Scientist: A phenylalanine on a helix near the target's C-terminus stands out at this site, with several binder side chains gathered around it. The target is the transcriptional regulator MraZ from Nocardioides sp., and the binder is a 63-residue helical minibinder.

Target sequence: MNFLGTYTPKLDEKGRLFLPAKFRDRLAEGLVVTQGQENCLVVWPTDVFMEEARRAQATPMTVRGARDYARVLFAGADEGALDKQGRINIAAPLREYAALDREVVVIGVMDRIEIWDPVRWREYSAGAQAKFAELDEQPAHTSG

Starting binder sequence: SDEVEEILELMKKLAKEGKSLKQIFKALIEAGFDVNPYQFFYFIEYLAERDPEFKKYLEEVLK

A model of the two together, with the target as the first chain:
């Protein structure tokens, strides 16, 4: 469950990349690669994916966005494993979905990993930086 | 190991102390965690969904 940090590995011509060594133990029991809603990829430990899938199935289909999230999550789901050298294989349709080429950005995000095209990542993270810059500098008044 | 758990506990502690979101982020950086604003907002959303006290804090600071 402990994925943190930002890395810039290279994707080979067969669609494989080395994940950071500290991420590999958590993925030793299997992994699932899914589409992300921002046209990135998400790499889940299998147990975390099963929990997320169970949560998505329990959400009423009348909830706005629930059908779209479930479609993105399940439609491209690809079960896999790290190879003996610690590489993940990313199938061609998923590489196309995320516009992945040789240079990629790999991000640890708590219980999952995200894989991004560098241009998309720079654009998306710039939005997060702008949102952060708008936050107040001063301590909050807490009504507790 | 449990680096993420340390981050979440520190965020909850500083929220209870009335720190601003920027102060919390600065504390994470000063503690040596490799966190950027995208990951920070993910942690905020995660806590808001699972910790009612943090959700109340968040509503107050975004007022």
């Amino acid at each position: 469950m402990n994925f943190l940090g930002t890395y810039t590995p290279k994707l080979d011509e067969k669609g494989r990349l080395f994940l950071p060594a500290k991420f590999r133990d958590r993925l030793a029991e299997g992994l699932v690669v899914t589409q992300g809603q921002e046209n990135c990829l998400v790499v889940w430990p299998t147990d975390v994916f099963m929990e997320e899938a169970r949560r998505a199935q329990a959400t009423p289909m009348t909830v706005r966005g629930a059908r779209d999230y479930a479609r993105v999550l399940f439609a491209g789901a690809d079960e896999g494993a790290l190879d003996k050298q610690g590489r993940i294989n990313i199938a061609a349709p998923l590489r196309e979905y995320a516009a992945l080429d040789r240079e990629v950005v790999v991000i640890g995000v708590m219980d999952r990993i995200e894989i991004w095209d560098p241009v998309r990542w720079r654009e998306y993270s710039a939005g997060a930086q702008a949102k952060f810059a708008e936050l107040d500098e001063q301590p909050a008044h807490t009504s507790g | 190991s449990d680096e993420v758990e340390e981050i979440l506990e520190l965020m909850k502690k500083l929220a209870k102390e009335g720190k601003s979101l920027k102060q919390i982020f600065k504390a994470l950086i000063e503690a040596g965690f490799d966190v950027n604003p995208y990951q920070f907002f993910y942690f905020i959303e995660y806590l808001a969904e699972r910790d009612p006290e943090f959700k109340k804090y968040l509503e107050e600071v975004l007022k």

Colleague: That is the target's F132, which faces binder helices 2 and 3. The site also includes the target's N-terminus, the stretch from I107 to E114, and the tail from L135 onward. Every structure and change in binding we discuss is a computational prediction, unconfirmed by measurement.

Scientist: Hypothetically, would E60K make this binder worse at binding the target or better?

Colleague: Neither, by the predictions. E60, on binder helix 4, only grazes the target's H141, and lysine finds no lasting partner. Charge seems to matter little at this fringe position, and the starting design stays.

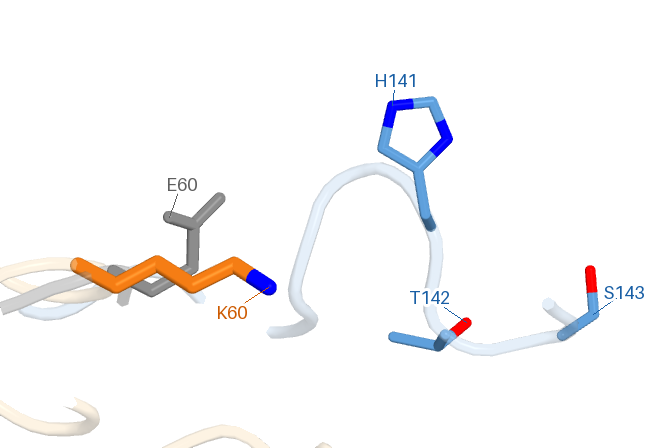
E60K, with the old side chain in gray, the new one in orange, and target residues H141, T142 and S143 in blue. The close-ups each come from a single predicted structure, whose polar contacts are dashed; the description keeps to bonds found in a majority of the models.

Scientist: So if I introduce Y42R into binder helix 3, does binding go down?

Colleague: No, it is predicted to hold steady. Tyrosine lies against the target's V109, M110 and R112 and hydrogen-bonds to D111. Arginine keeps V109 and forms a salt bridge with target E114, but sits near the positive R112. Elsewhere, binder L8 and S20 pick up target M1 and Q138, while binder D34 leaves target G5. The gains and losses may cancel, and the mutation is not kept.

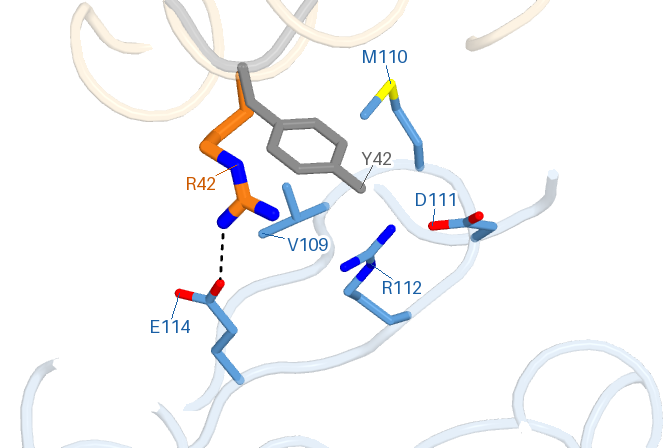
Y42R beside target residues V109, M110, D111, R112 and E114.

Scientist: Should I expect F41R to boost binding?

Colleague: No, expect a steep decline. F41, on binder helix 3, nestles among the target's A128, K131, F132 and L135. With arginine, the binder has no reliable placement, so I can't describe new contacts. A charged group is probably costly in this largely nonpolar patch.

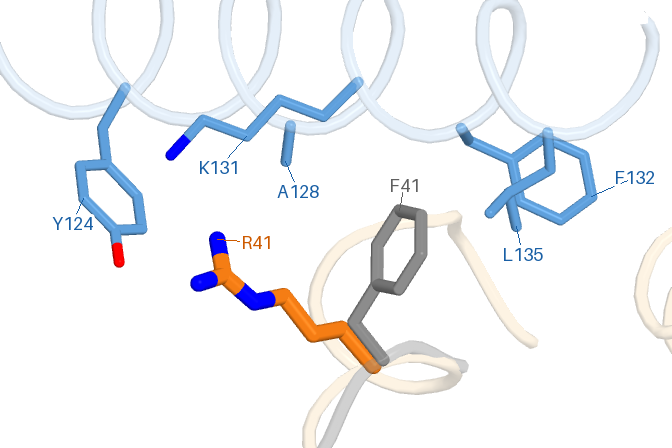
F41R with target residues Y124, A128, K131, F132 and L135.

Scientist: Could F43L boost the binder's affinity for the target?

Colleague: No, it reduces predicted binding. F43, also on helix 3, spans the target's L4 and M110. Leucine reaches only M110, and binder L8 loses its own contact with that methionine. In this design, the thinner hydrophobic packing may account for the decline.

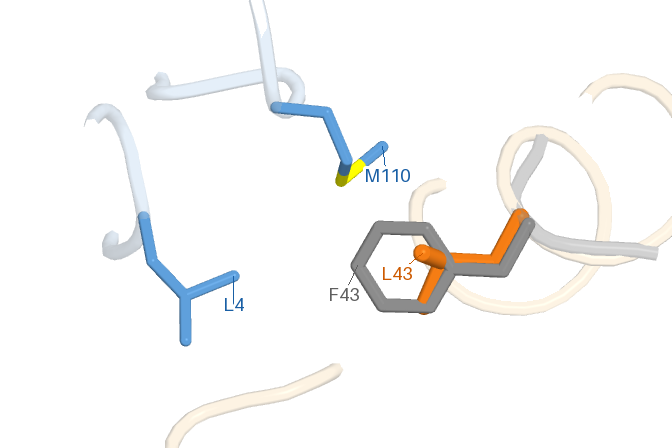
F43L next to target residues L4 and M110.

Scientist: Should L21F be considered a gain-of-binding variant?

Colleague: No, it is predicted to lose a great deal of binding. Both side chains rest on the target's L135 from binder helix 2, so the contacts don't explain the loss. The larger, rigid ring may fit poorly where leucine sits.

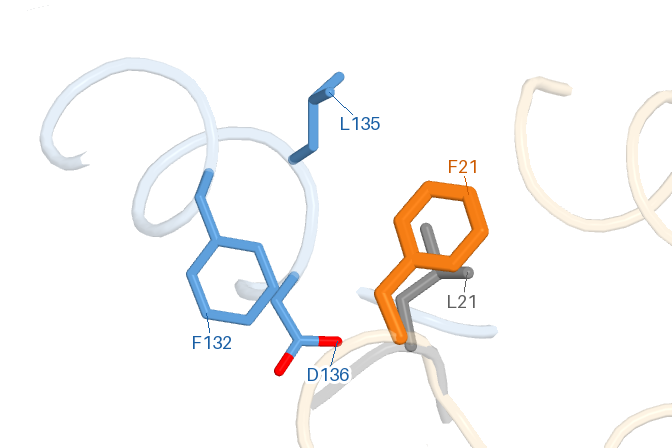
L21F with target residues F132, L135 and D136.

Scientist: What happens to binding of the target when the binder carries P37I?

Colleague: Modelled binding deteriorates. Proline and isoleucine both meet the target's A128, Q129 and F132, so no lost partner explains it. Proline often suits the start of a helix, and here it may help set the shape of binder helix 3.

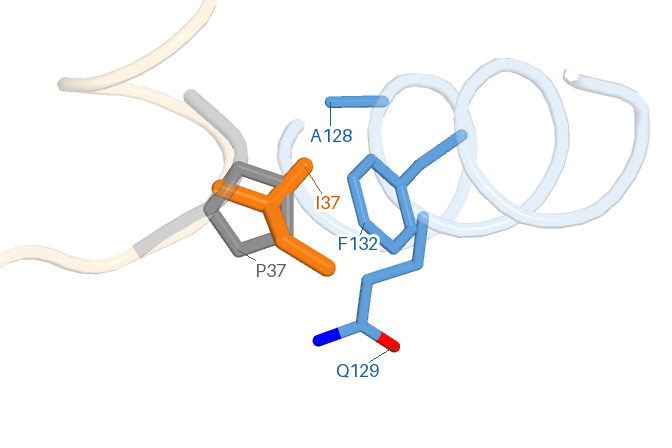
P37I against target residues A128, Q129 and F132.

Scientist: Would I7M make the binder worse or better?

Colleague: Neither, as computed. From binder helix 1, methionine leans on the target's L4 as isoleucine does. One hydrophobic side chain appears to stand in for another, and the starting sequence remains the best design so far.

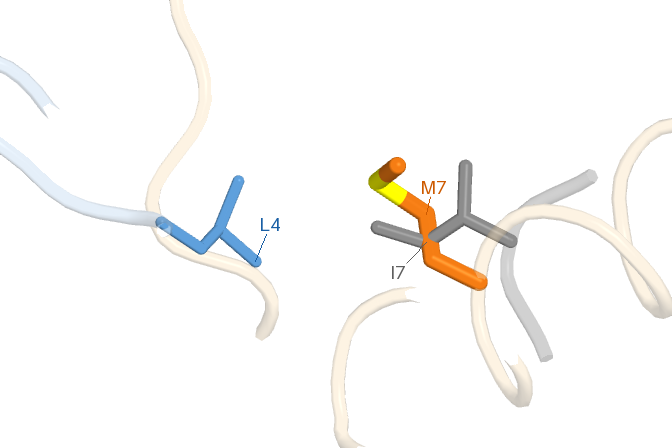
I7M beside target residue L4.

Scientist: If I introduce F41T, does binding go down?

Colleague: Yes, predicted binding drops sharply, and the binder can't be placed with any certainty. Threonine is small and polar, and probably can't cover the target's A128, K131, F132 and L135 as the ring does. Together with the arginine result, this suggests the position needs nonpolar bulk.

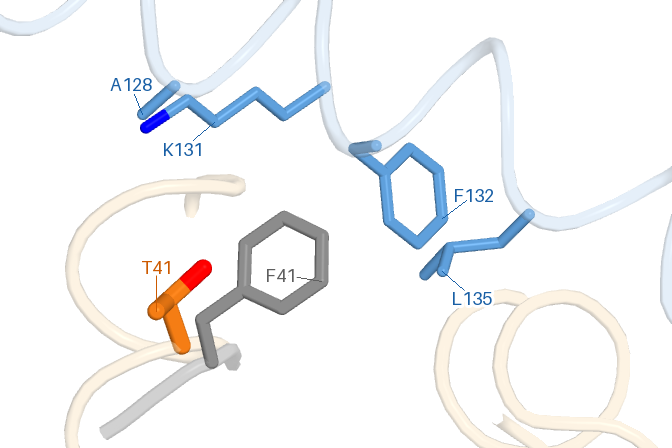
F41T with target residues A128, K131, F132 and L135.

Scientist: Should I expect a boost from K22L in binder helix 2?

Colleague: No, expect a large decline. The binder's lysine runs along the target's F132, A133, L135 and E137, hydrogen-bonds to the backbone of A133 and L135, and forms a salt bridge with E137. Leucine yields no trustworthy bound arrangement. It lacks the amino group behind those polar bonds, which plausibly hold the target's tail where it leaves the helix.

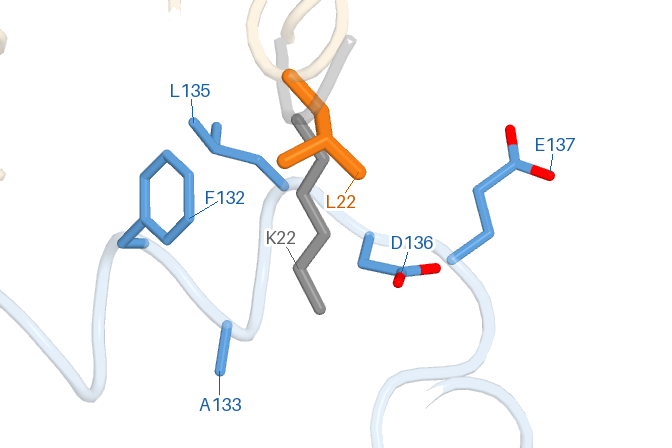
K22L with target residues F132, A133, L135, D136 and E137.

Scientist: Could Y42E strengthen the binder's hold on the target?

Colleague: Yes, it is predicted to boost binding. Glutamate keeps the contact with target V109 and forms a salt bridge with R112. It gives up tyrosine's contacts with target M110 and D111, and binder L8 also leaves M110. The charge pairing may contribute, though this comparison doesn't establish the cause. Y42E is carried forward in the best design so far.

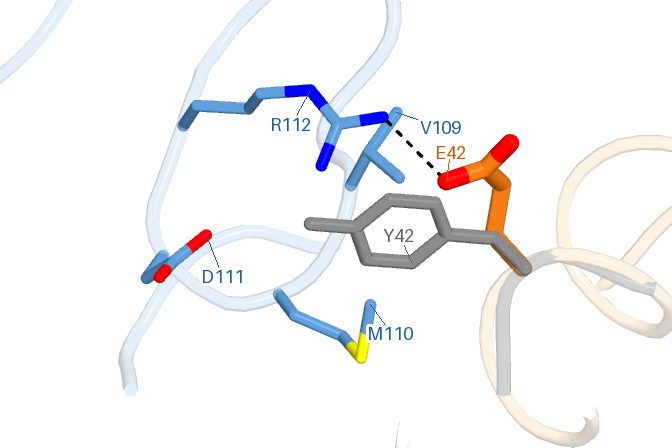
Y42E beside target residues V109, M110, D111 and R112.

Scientist: On that background, does E53D count as a gain-of-binding variant?

Colleague: No, the computed effect is neutral. Neither side chain makes lasting contact with the target from this spot on binder helix 4, and the charge is unchanged. E53 stays.

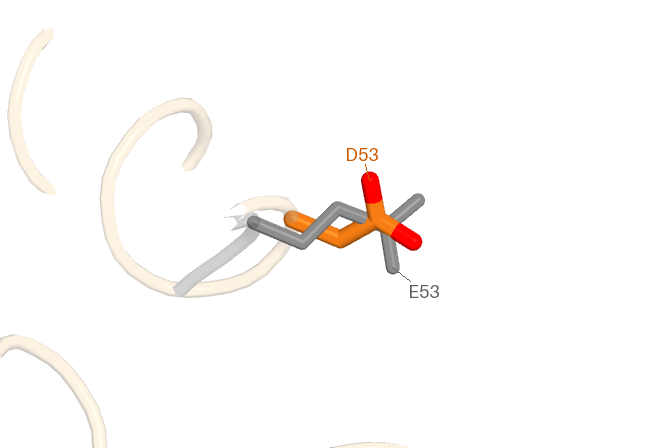
E53D, with no target residue close enough to be drawn.

Scientist: What happens when the binder carries Q39V?

Colleague: Predicted binding improves. Glutamine, on binder helix 3, hydrogen-bonds to the backbone of target G5 and G108, whereas valine just brushes target L4 and G108. Farther off, binder V61 gains contact with target A140. The contacts offer no clear explanation, but perhaps glutamine's hydrogen bonds don't repay the cost of stripping water from its amide. Q39V joins Y42E in the best design so far.

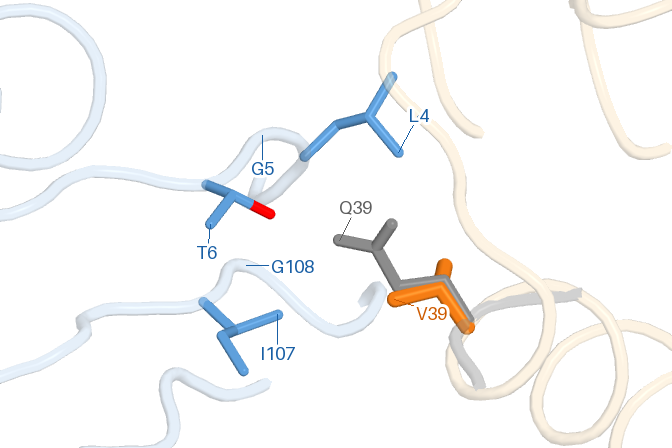
Q39V among target residues L4, G5, T6, I107 and G108.

Scientist: With those two in place, would F43L make binding worse or better?

Colleague: Neither, the predictions say. Leucine again keeps target M110 and loses L4, while binder Q23 now meets target P139. The same mutation is unfavorable in the starting design, so its cost seems to depend on the surrounding sequence. F43 stays.

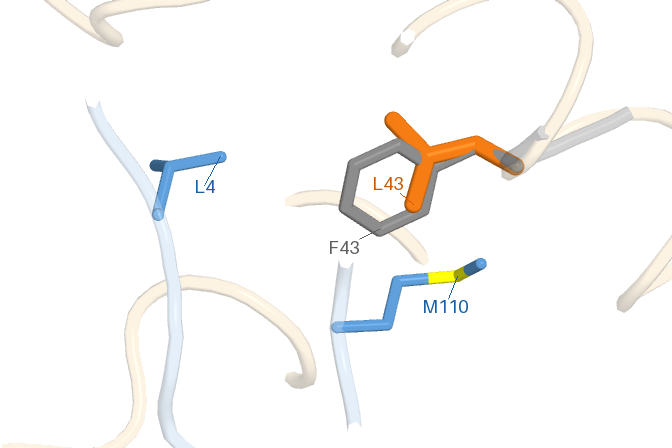
F43L with target residues L4 and M110.

Scientist: So if I introduce L62F, does binding go down?

Colleague: No, it is expected to hold steady. L62, near the end of binder helix 4, hardly reaches the target's L135, while phenylalanine settles against it. The added contact brings no evident benefit, and the mutation is left out.

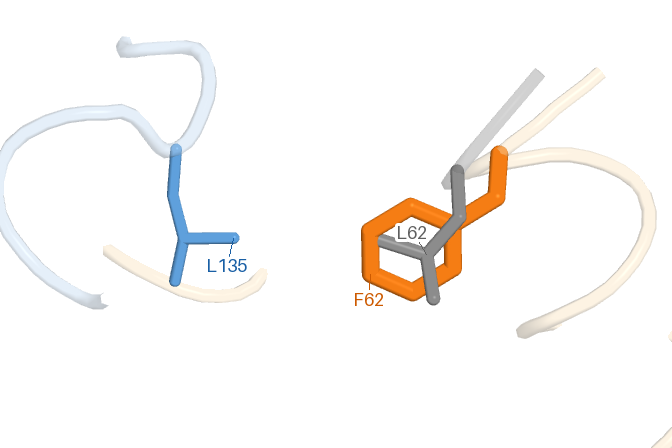
L62F near target residue L135.

Scientist: Should I expect F40L to boost binding?

Colleague: No, expect little change. From binder helix 3, leucine touches the target's F132 as phenylalanine does. A nonpolar side chain without a ring seems sufficient here, although the best design so far retains F40.

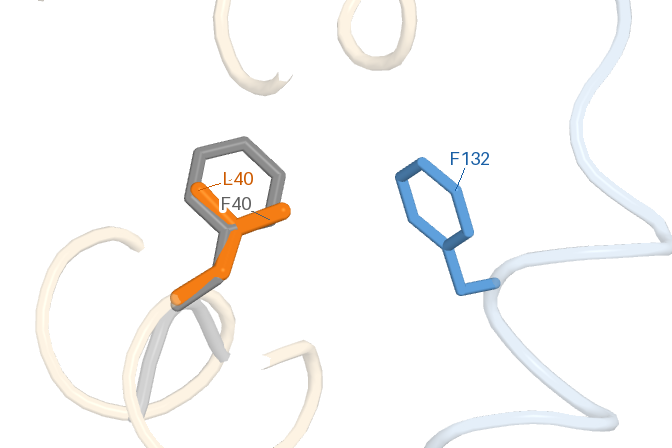
F40L against target residue F132.

Scientist: Could reversing a charge with E42K raise the binder's affinity?

Colleague: No, modelled binding stays about level. Lysine keeps target V109 but loses the salt bridge with R112, and binder Y38 loses contact with target Y124. Since opposite charges fare similarly, the salt bridge alone is unlikely to explain glutamate's advantage over tyrosine. The contacts leave that unresolved, and E42 stays.

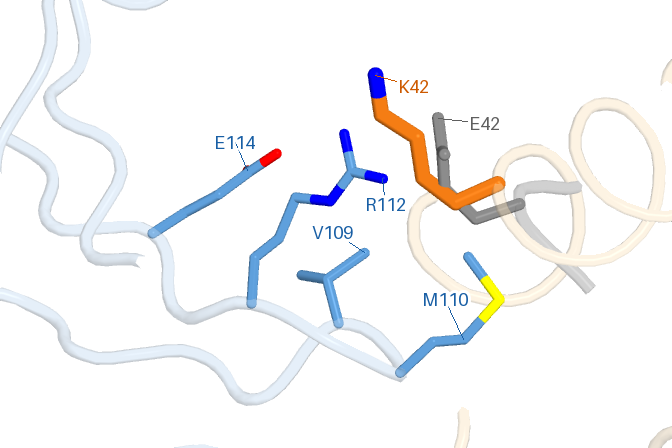
E42K beside target residues V109, M110, R112 and E114.

Scientist: Should L62W be considered a gain-of-binding variant?

Colleague: No, it is predicted to be neutral. Tryptophan lies against the target's K131 and L135, where leucine only skims L135. As with phenylalanine, extra contact at this edge seems to add little, so the binder keeps L62.

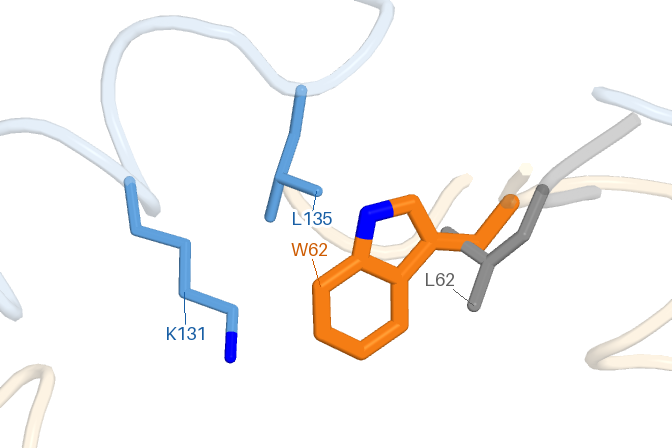
L62W with target residues K131 and L135.

Scientist: What happens to binding with I7V in helix 1?

Colleague: It is predicted to improve. Valine is one carbon smaller and only grazes the target's L4, which isoleucine presses against, so the contacts don't account for the gain. With methionine neutral here, one possibility is that a shorter side chain lets its neighbors settle more comfortably. I7V is carried forward.

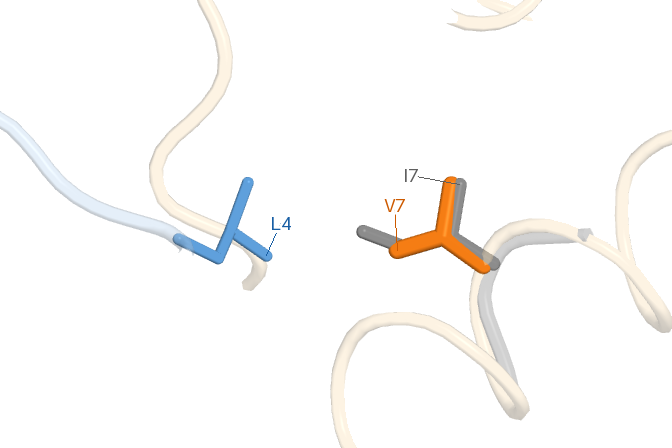
I7V next to target residue L4.

Scientist: Hypothetically, would S20N make binding worse or better?

Colleague: Neither, as modelled. Serine, in the binder loop before helix 2, lightly touches the target's tail from D136 to P139, and asparagine brushes only D136. Binder K22 loses its hydrogen bond to the backbone of target L135, and binder F41 loses target A128. Those shifts appear tolerable, but the mutation is not kept.

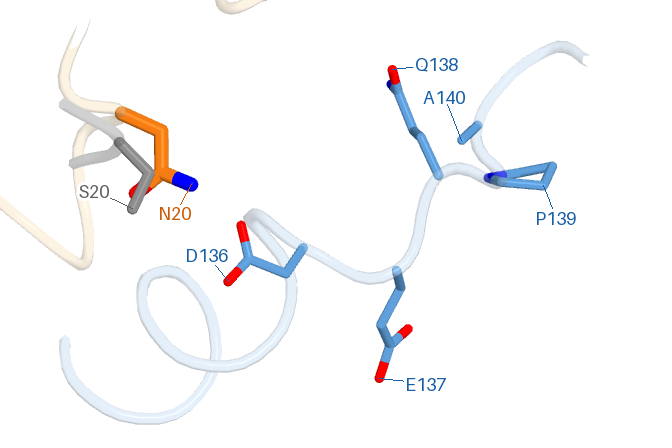
S20N alongside target residues D136, E137, Q138, P139 and A140.

Scientist: Which design is best overall?

Colleague: The one carrying I7V, Q39V and Y42E. It is predicted to bind far better than the start, and its interface is modelled with confidence.

Final binder sequence: SDEVEEVLELMKKLAKEGKSLKQIFKALIEAGFDVNPYVFFEFIEYLAERDPEFKKYLEEVLK

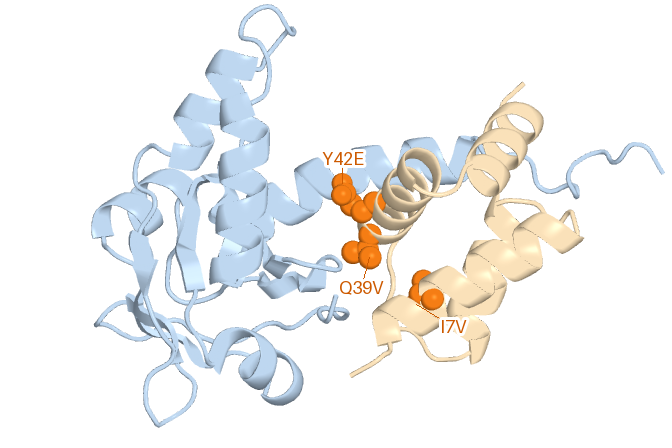
The whole final complex, with the target in pale blue, the binder in pale orange, and the side chains changed by I7V, Q39V and Y42E as orange spheres.

Scientist: What does this target want from a binder, then?

Colleague: The predictions favor a close nonpolar fit around the target's F132 and L135, with phenylalanine at binder position 41, leucine at 21 and proline at 37. Binder F25 and F40 complete that patch, and leucine also serves at 40. Beside it, they favor lysine at binder position 22, which can reach both the target's backbone and E137. Avoid arginine or threonine at 41, phenylalanine at 21, isoleucine at 37 and leucine at 22.

Near the target's L4, they favor compact valines at binder positions 7 and 39. Phenylalanine is the safer choice at 43, spanning target L4 and M110. Glutamate is preferred to tyrosine at binder position 42, though lysine does about as well as glutamate. Binder Y38 hydrogen-bonds to target E114 and lies against W121 and Y124, but no mutation tests its importance. Larger rings at binder position 62 and the changes at 20, 53 and 60 make little predicted difference, so added contact alone is a poor guide to a better design.